# Designing a minibinder against nitrile hydratase subunit beta

How does a small protein grip a surface that is both oily and charged? This site on nitrile hydratase subunit beta, from Bacillales, is mostly helical, with leucines, valines and isoleucines lying among lysines and acidic residues. A binder has to cover the hydrocarbon while leaving each charge with water or a partner.

The target, which may be just one domain of the protein, has this sequence: MGRSFNPYDDVKIISQIADLKEVDYKNTLVVTALVELLVEKGILSRQEILRKAQELEVDLTLDMLTPQSPTSVRDLN

The starting binder has 80 residues and three helices: PEELLEEMIEIFREVFGEDELDEILTEEMYDAIIELYQAIVDAKNGEAGPDEVVIALFRLIRRLRRIQRRRFLRKILEQN

Predicted starting complex, target first:
Amino acid sequence: MGRSFNPYDDVKIISQIADLKEVDYKNTLVVTALVELLVEKGILSRQEILRKAQELEVDLTLDMLTPQSPTSVRDLN
Amino acid sequence: PEELLEEMIEIFREVFGEDELDEILTEEMYDAIIELYQAIVDAKNGEAGPDEVVIALFRLIRRLRRIQRRRFLRKILEQN
């Protein structure tokens, strides 16, 4: 509890949480649309994507199981 | 083949709209989209498998999240 209880800080925090949710939502829409495009064209199957995600421990739950997962495993670098 | 690349870019345009698109479709983002497209072409030619396409897809998703994280942090710093 190192910070003051400033009402402006509370409003900013609530606004920032709403902005983060909007970012997550839009990322989920892009990922879902990309997956659907590739599956519809027969380039990939959902099974291939999920199997590889499990092998690499990559979190794809945003668009396939739970669209609002906040997990960010970014170890493909 | 070039139609697929345009379809992928259109997804970004539809989701982000003209207001945000320039901040999302940076050179880094375009590079990731092209890498996915190239992996698909290689797989179609028998020079790669589906795993390579999925890996390129995962790299694209990661770059999108990195760009969005930087944009979000910039907004926070401007609000303080």
């Amino acid at each position: 509890m190192g910070r003051s209880f400033n009402p402006y800080d509370d409003v900013k925090i609530i606004s920032q949480i709403a902005d983060l949710k909007e970012v997550d939502y839009k990322n989920t829409l892009v990922v879902t649309a990309l997956v659907e495009l590739l599956v519809e064209k027969g380039i990939l199957s959902r099974q291939e994507i999920l199997r590889k995600a499990q092998e690499l421990e990559v979190d794809l739950t945003l668009d396939m199981l739970t669209p609002q997962s906040p997990t960010s495993v970014r170890d493909l670098n | 083949p070039e139609e697929l690349l345009e379809e992928m870019i259109e997804i970004f345009r539809e989701v982000f709209g003209e207001d945000e698109l320039d901040e999302i479709l940076t050179e880094e983002m375009y590079d990731a989209i092209i890498e996915l497209y190239q992996a698909i072409v290689d797989a179609k030619n028998g020079e790669a498998g589906p795993d390579e396409v999925v890996i390129a897809l995962f790299r694209l998703i990661r770059r999108l999240r990195r760009i969005q994280r930087r944009r979000f942090l910039r907004k926070i710093l401007e609000q303080n």

Every structure and every effect on binding described here comes from computation, not experiment. Each mutant is built on the best design so far and compared with it.

1. Judge the Val54Ala mutant: does predicted binding to the target drop? No, it climbs. Val54, on the binder's third helix, touches the target's Leu44, Ile49 and Lys52. Alanine reaches only Lys52, but binder Leu57 now meets target Leu38. The smaller side chain may let the helix settle more comfortably against the target. Ala54 is carried forward.

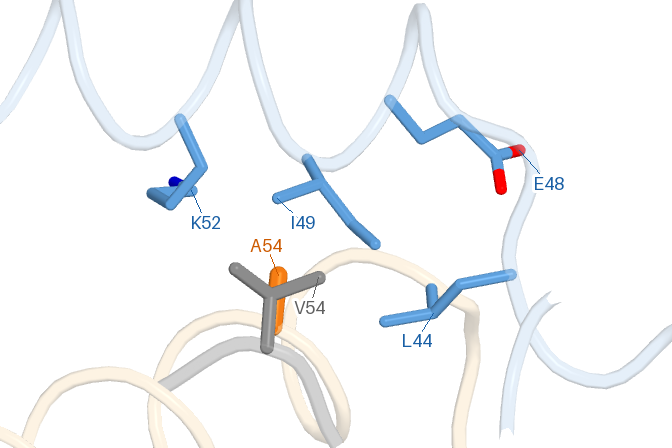
Val54Ala, with the old side chain in gray, the new one in orange, and target Leu44, Glu48, Ile49 and Lys52 in blue. Throughout, dashed lines are the polar contacts of just the one model drawn; the text follows the consensus of the predictions, so the two can differ.

2. Does Phe16Leu make the binder stick better? No, it makes predicted binding worse. On the first helix, Phe16 lies against the target's Lys26 and Val30. Leucine keeps only Lys26, and a distant hydrogen bond from binder Gln79 to target Gln16 also disappears. A branched side chain probably fills this space less well than the flat ring, and Phe16 stays.

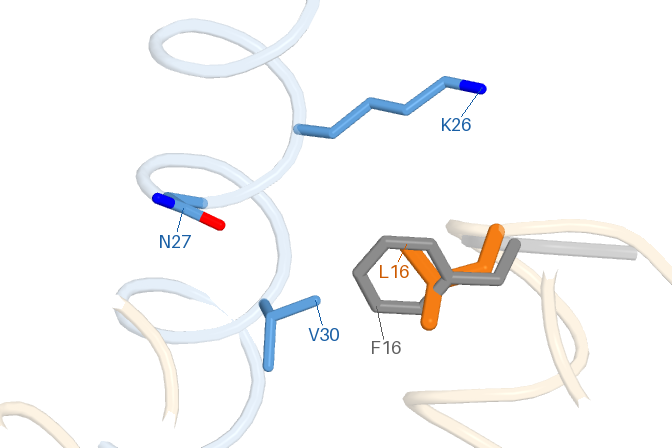
Phe16Leu beside target Lys26, Asn27 and Val30.

3. Would Asp51Phe + Ile61Val bind less well than the best design so far? Yes, far less well, by prediction. Both changes are on the third helix. Phe51 still touches target Lys52 but cannot form aspartate's salt bridge with it, while Val61 keeps target Val31 and adds Leu60. Nearby contacts shift, and binder Leu57 loses the target's Leu38 and Ile49. The missing charge pair and the rearranged packing are both plausible causes, and neither change is kept.

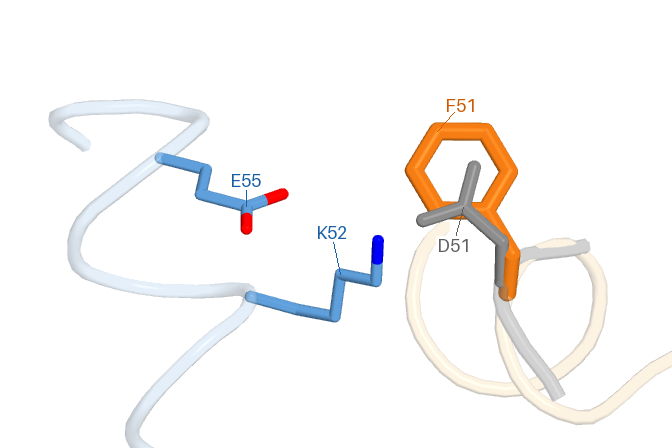
Asp51Phe beside target Lys52 and Glu55.

4. Consider Phe16Trp: does predicted binding drop? Yes, it drops. Tryptophan touches the target's Lys26 and Val30 just as phenylalanine does, so the contacts do not explain the loss. With leucine also faring worse, this position may need phenylalanine's particular size and shape. The change is discarded.

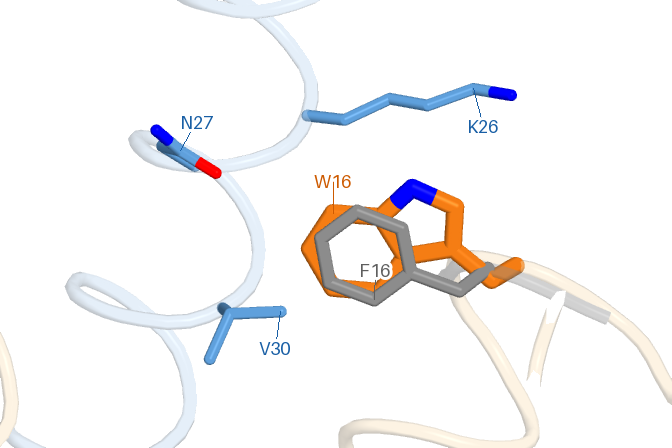
Phe16Trp with target Lys26, Asn27 and Val30.

5. Does Pro50Arg + Arg65Tyr give the binder a better grip? Yes, it improves predicted binding. At the start of the third helix, Pro50 simply rests against target Glu48. Arginine forms a salt bridge with that glutamate, touches target Leu44 and hydrogen-bonds to the backbone of target Ile43. Farther along, Tyr65 trades arginine's hydrogen bond to the target's Asp59 backbone for contact with its Asn27 and Leu60. Binder Ala54 also reaches target Leu44. Charge pairing, ring packing or both may be responsible, and the changes go forward together.

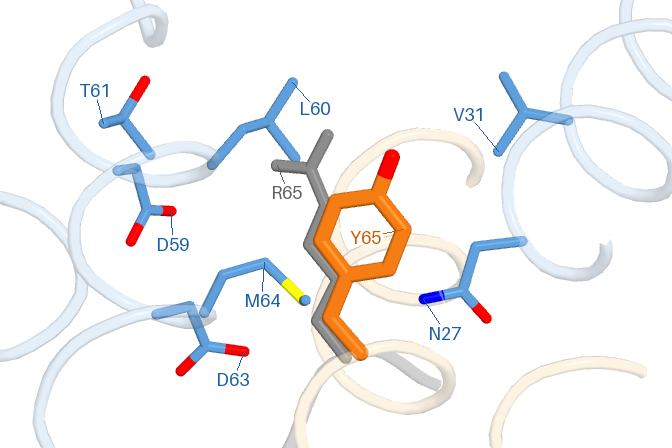
Arg65Tyr among target residues including Asn27, Val31, Asp59 and Leu60.

6. Would Arg59Phe bind less well than the best design so far? No, it is predicted to bind about as well. Neither side chain at this third-helix position makes lasting contact with the target, which probably explains why swapping a charge for a ring matters so little. Arg59 stays.

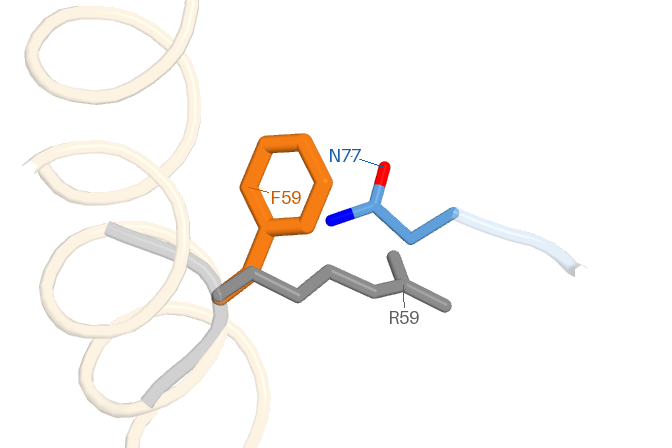
Arg59Phe with target Asn77.

7. Take Leu57Met: does modelled binding fall? No, it holds steady. Leu57, on the third helix, sits against the target's Leu38 and Ile49. Flexible methionine keeps both and adds target Leu34, which binder Leu36 now touches too. Either oily side chain seems to suit this patch, and the added contacts bring no clear benefit. Leucine is retained.

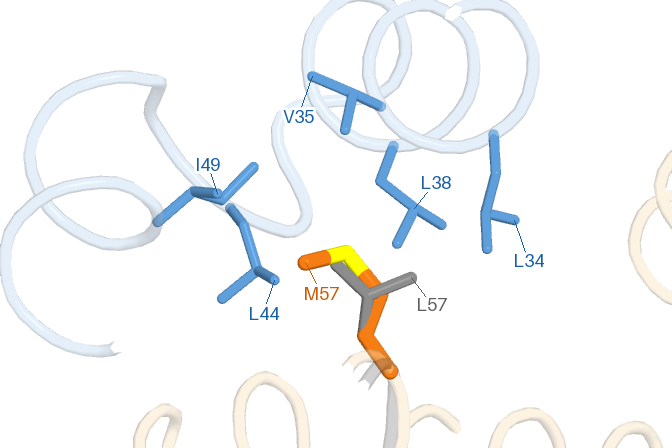
Leu57Met among target Leu34, Val35, Leu38, Leu44 and Ile49.

8. Does Val15Pro make the binder stick better? No, predicted binding stays roughly where it was. Proline keeps valine's contacts with target Lys26 and Leu29 but loses Val30, and binder Met8 parts from target Leu34. Proline often disrupts helices, so its place near the end of the first helix may be why it is tolerated. It is not adopted.

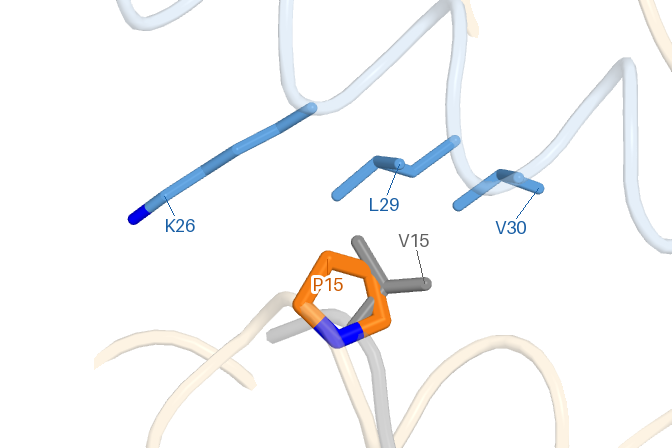
Val15Pro beside target Lys26, Leu29 and Val30.

9. Would Ile76His bind more weakly than the best design so far? No, its computed binding is about the same. Late in the third helix, histidine keeps isoleucine's contact with target Gln16 and adds a hydrogen bond to target Asp19. That bond may only repay the cost of taking polar groups out of water. Ile76 remains.

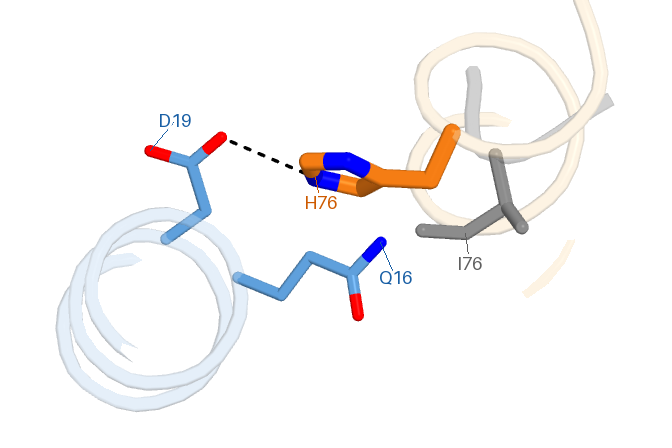
Ile76His beside target Gln16 and Asp19.

10. Judge Leu4Ile + Arg50Lys: does predicted binding drop? No, it holds steady. On the first helix, Ile4 meets the target's Leu37 and Lys41 as leucine does. Lys50 keeps the salt bridge to target Glu48 and the contact with Leu44, but loses the hydrogen bond to the target's Ile43 backbone. This suggests that the positive charge matters more than that bond. Neither change is carried forward.

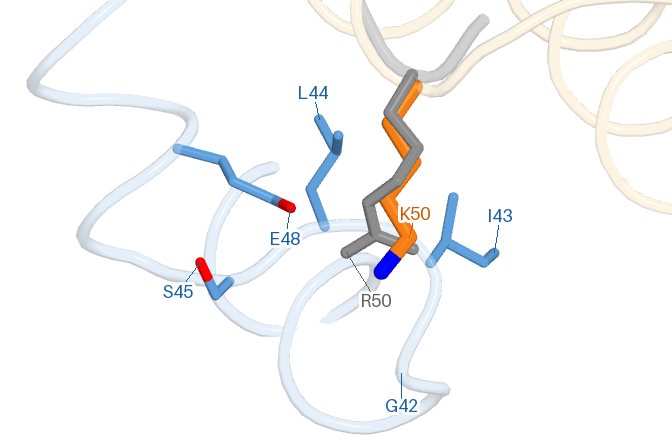
Arg50Lys with target residues including Ile43, Leu44 and Glu48.

11. Does Arg62Trp tighten the binder's hold? No, predicted binding is roughly unchanged. Arg62, on the third helix, only grazes target Asp63, and tryptophan finds no stable partner. A large ring presumably offers little unless it has a surface to cover. Arg62 stays.

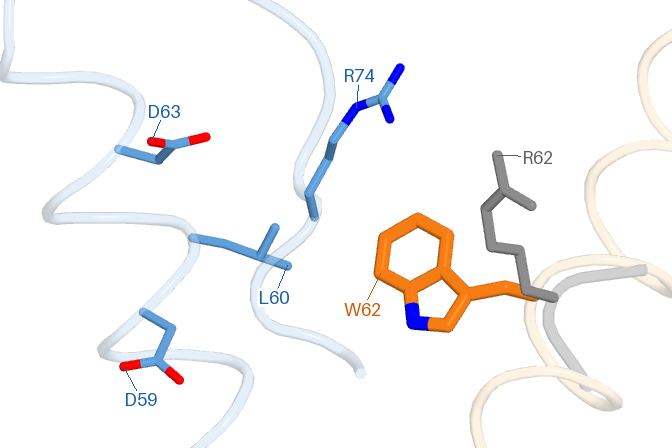
Arg62Trp with target Asp59, Leu60, Asp63 and Arg74.

12. Would Glu20Ala + Gln68Glu bind less well than the best design so far? Yes, it is expected to bind less well. In the loop after the first helix, alanine removes Glu20's salt bridge to target Lys26. On the third helix, Glu68 still touches target Val23 and Asn27 but loses the hydrogen bond to Asn27, perhaps because it lacks glutamine's amide donor. Either loss could account for the result, and both changes are dropped.

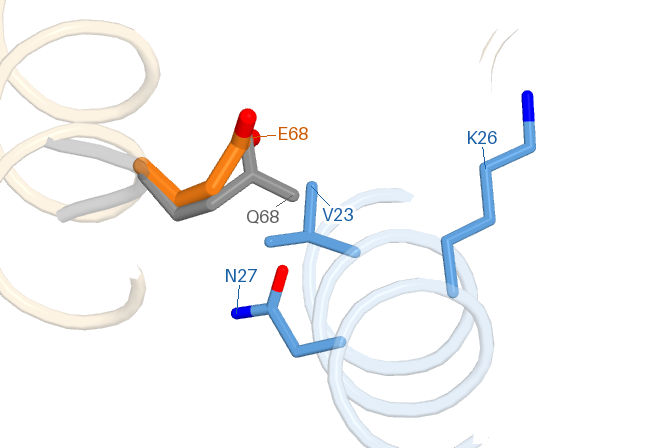
Gln68Glu beside target Val23, Lys26 and Asn27.

13. Consider Ile40Phe: does computed binding fall? Yes, it falls. Ile40, on the second helix, touches target Ile43, and phenylalanine reaches target Lys41 as well. Other contacts appear, but binder Arg50 loses its hydrogen bond to the target's backbone and binder Ile55 leaves target Lys52. The bulkier ring may nudge its neighbors into a poorer fit. Ile40 is retained.

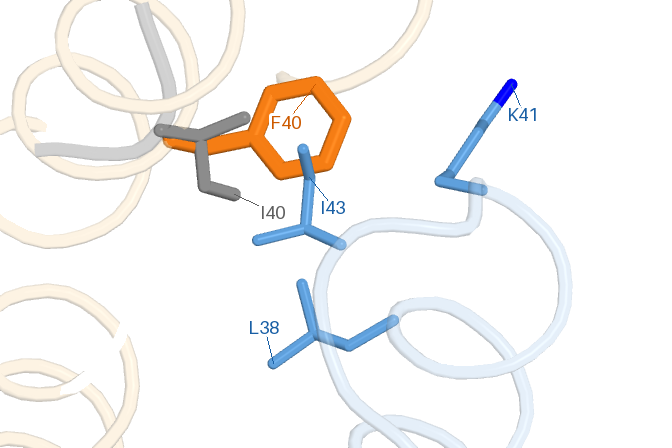
Ile40Phe beside target Leu38, Lys41 and Ile43.

14. Does Ala54Thr + Phe72Arg make the binder stick better? No, it makes predicted binding worse. Thr54 keeps alanine's contacts with target Leu44 and Lys52. Farther along the third helix, Phe72 covers target Asp19 and Leu20, whereas arginine holds on to neither, despite the aspartate's opposite charge. Binder Lys75 loses its salt bridge to that aspartate, and binder Arg50 and Ile55 part from target Leu44 and Lys52, respectively. Losing the ring is a likely cause, though added bulk at position 54 could contribute. Neither change is kept.

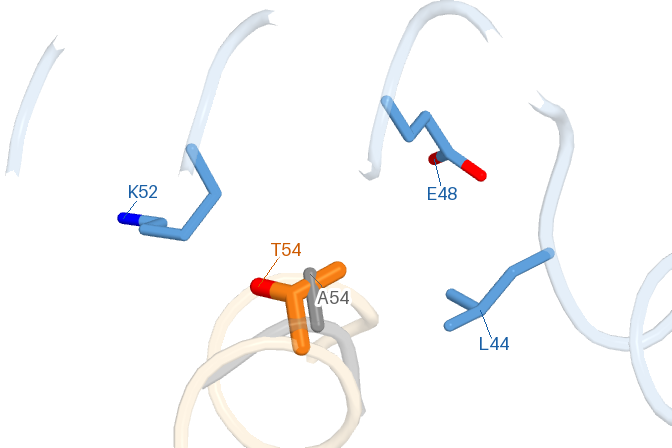
Ala54Thr beside target Leu44, Glu48 and Lys52.

15. Would Phe16Gln bind less well than the best design so far? Yes, its predicted binding is weaker. Glutamine stays against target Lys26 but lets go of Val30, and binder Ile76 loses target Gln16. A flexible polar chain seems a poor substitute for the ring, again pointing to the fit of phenylalanine itself. Phe16 stays.

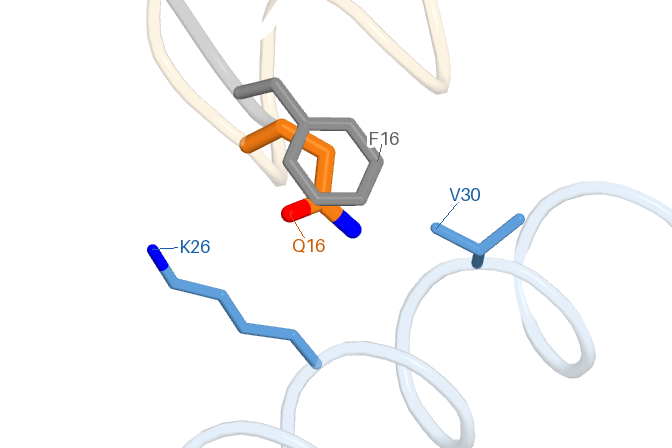
Phe16Gln beside target Lys26 and Val30.

16. Take Arg59Thr: does predicted binding drop? No, it holds steady. Threonine, like arginine and phenylalanine before it, makes no persistent contact with the target. This third-helix position appears to contribute little to the interface, and the change is set aside.

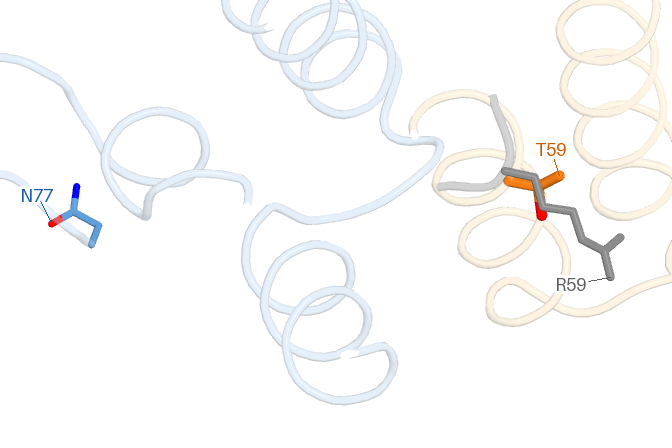
Arg59Thr with target Asn77.

17. Does Phe58Leu + Leu64Phe give the binder a better grip? Yes, it improves predicted binding. Both changes are on the third helix. Leu58 keeps the target's Lys52, Ala53 and Leu56 while giving up Ile49 and Leu60, and Phe64 puts a broader side chain against the same target Asn27 and Val30. Binder Arg62 and Tyr65 gain hydrogen bonds to the target's backbone at Leu56 and Asp59, respectively. Meanwhile, binder Arg50 loses its bond to target Ile43, and binder Phe16 leaves target Val30. Redistributing bulk may seat the helix better, but neither change can be credited alone. Both are carried forward.

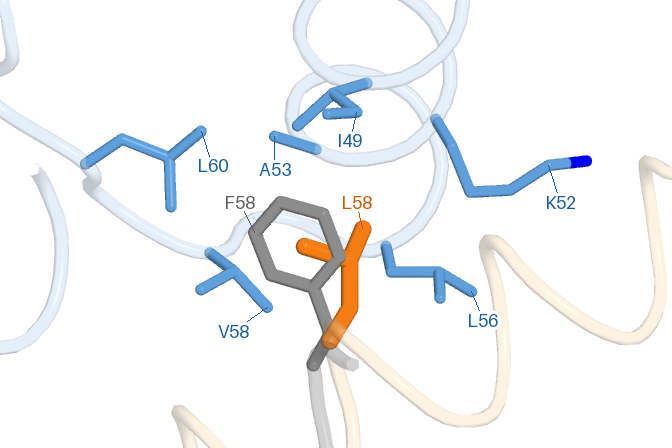
Phe58Leu among target residues including Ile49, Lys52, Ala53, Leu56 and Leu60.

18. Would Glu7Met + Leu57Asp bind less well than the best design so far? Yes, it is predicted to bind far less well. On the first helix, Met7 touches target Leu37 and Lys41 but lacks glutamate's salt bridge to the lysine. Asp57 loses target Ile49 and sets a charge against oily Leu38, while binder Leu58 and Arg62 both lose hold of target Leu56. Burying an unpaired carboxylate is probably costly, although the broken salt bridge may share the blame. Both changes are discarded.

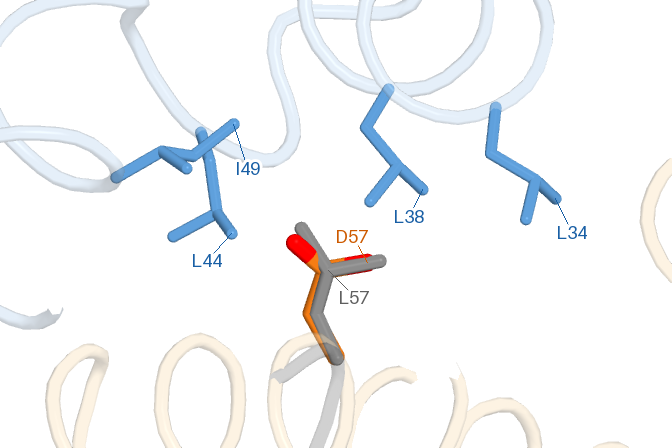
Leu57Asp among target Leu34, Leu38, Leu44 and Ile49.

19. Judge Asn80Gln: does modelled binding drop? No, it holds steady. At the binder's C-terminal tip, either amide only brushes target Lys12, so the extra methylene seems to have little to work with. Asn80 stays.

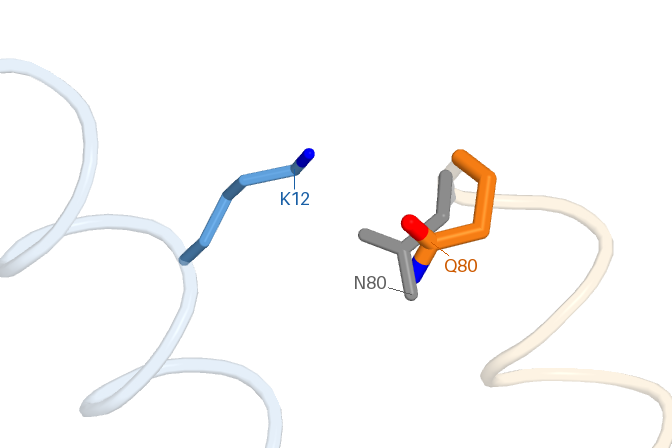
Asn80Gln with target Lys12.

The best design overall carries Pro50Arg + Val54Ala + Phe58Leu + Leu64Phe + Arg65Tyr, all on the third helix. It is predicted to bind far better than the starting design, and its interface is modelled with confidence.

Its sequence is: PEELLEEMIEIFREVFGEDELDEILTEEMYDAIIELYQAIVDAKNGEAGRDEVAIALLRLIRRFYRIQRRRFLRKILEQN

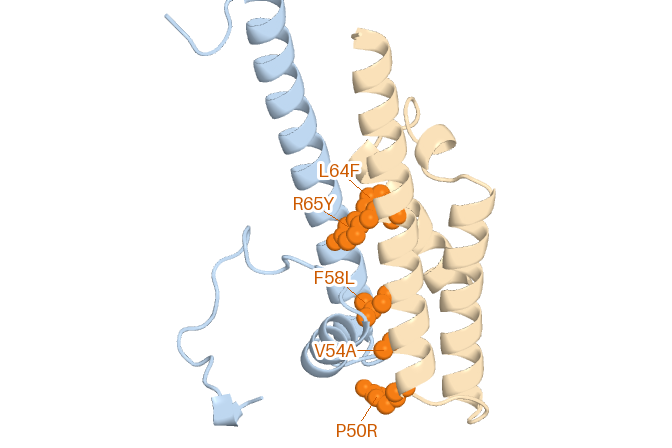
The whole final complex, with the target in pale blue, the binder in pale orange, and side chains that differ from the start as orange spheres.

What does this target want from a binder? The predictions favor a hydrophobic face with carefully sized side chains. On the binder's first helix, Leu4, Ile11, Phe12 and Val15 cover the target's oily stretch from Leu29 to Leu37, and Phe16 outperforms leucine, tryptophan and glutamine. On the second helix, Ile40 does better than phenylalanine. The third helix favors a small alanine at 54 and leucine or methionine at 57, along with Leu58 and Phe64 as a pair. Its Tyr65 and Phe72 also lay rings against the target, though neither is tested alone.

Around that face, the favored design matches the target's polar groups. Binder Glu7, Glu20 and Asp51 pair with target Lys41, Lys26 and Lys52, respectively. Binder Arg50 and Lys75 pair with target Glu48 and Asp19, and binder Gln68 hydrogen-bonds to target Asn27.

The predictions argue against removing those acidic partners or putting a charge at binder position 57 or 72, although that evidence comes from paired changes. The changes tried at binder positions 15, 59, 62, 76 and 80 make little difference. Extra contacts alone do not ensure better predicted binding, which seems to depend more on each side chain suiting the space and charge across from it.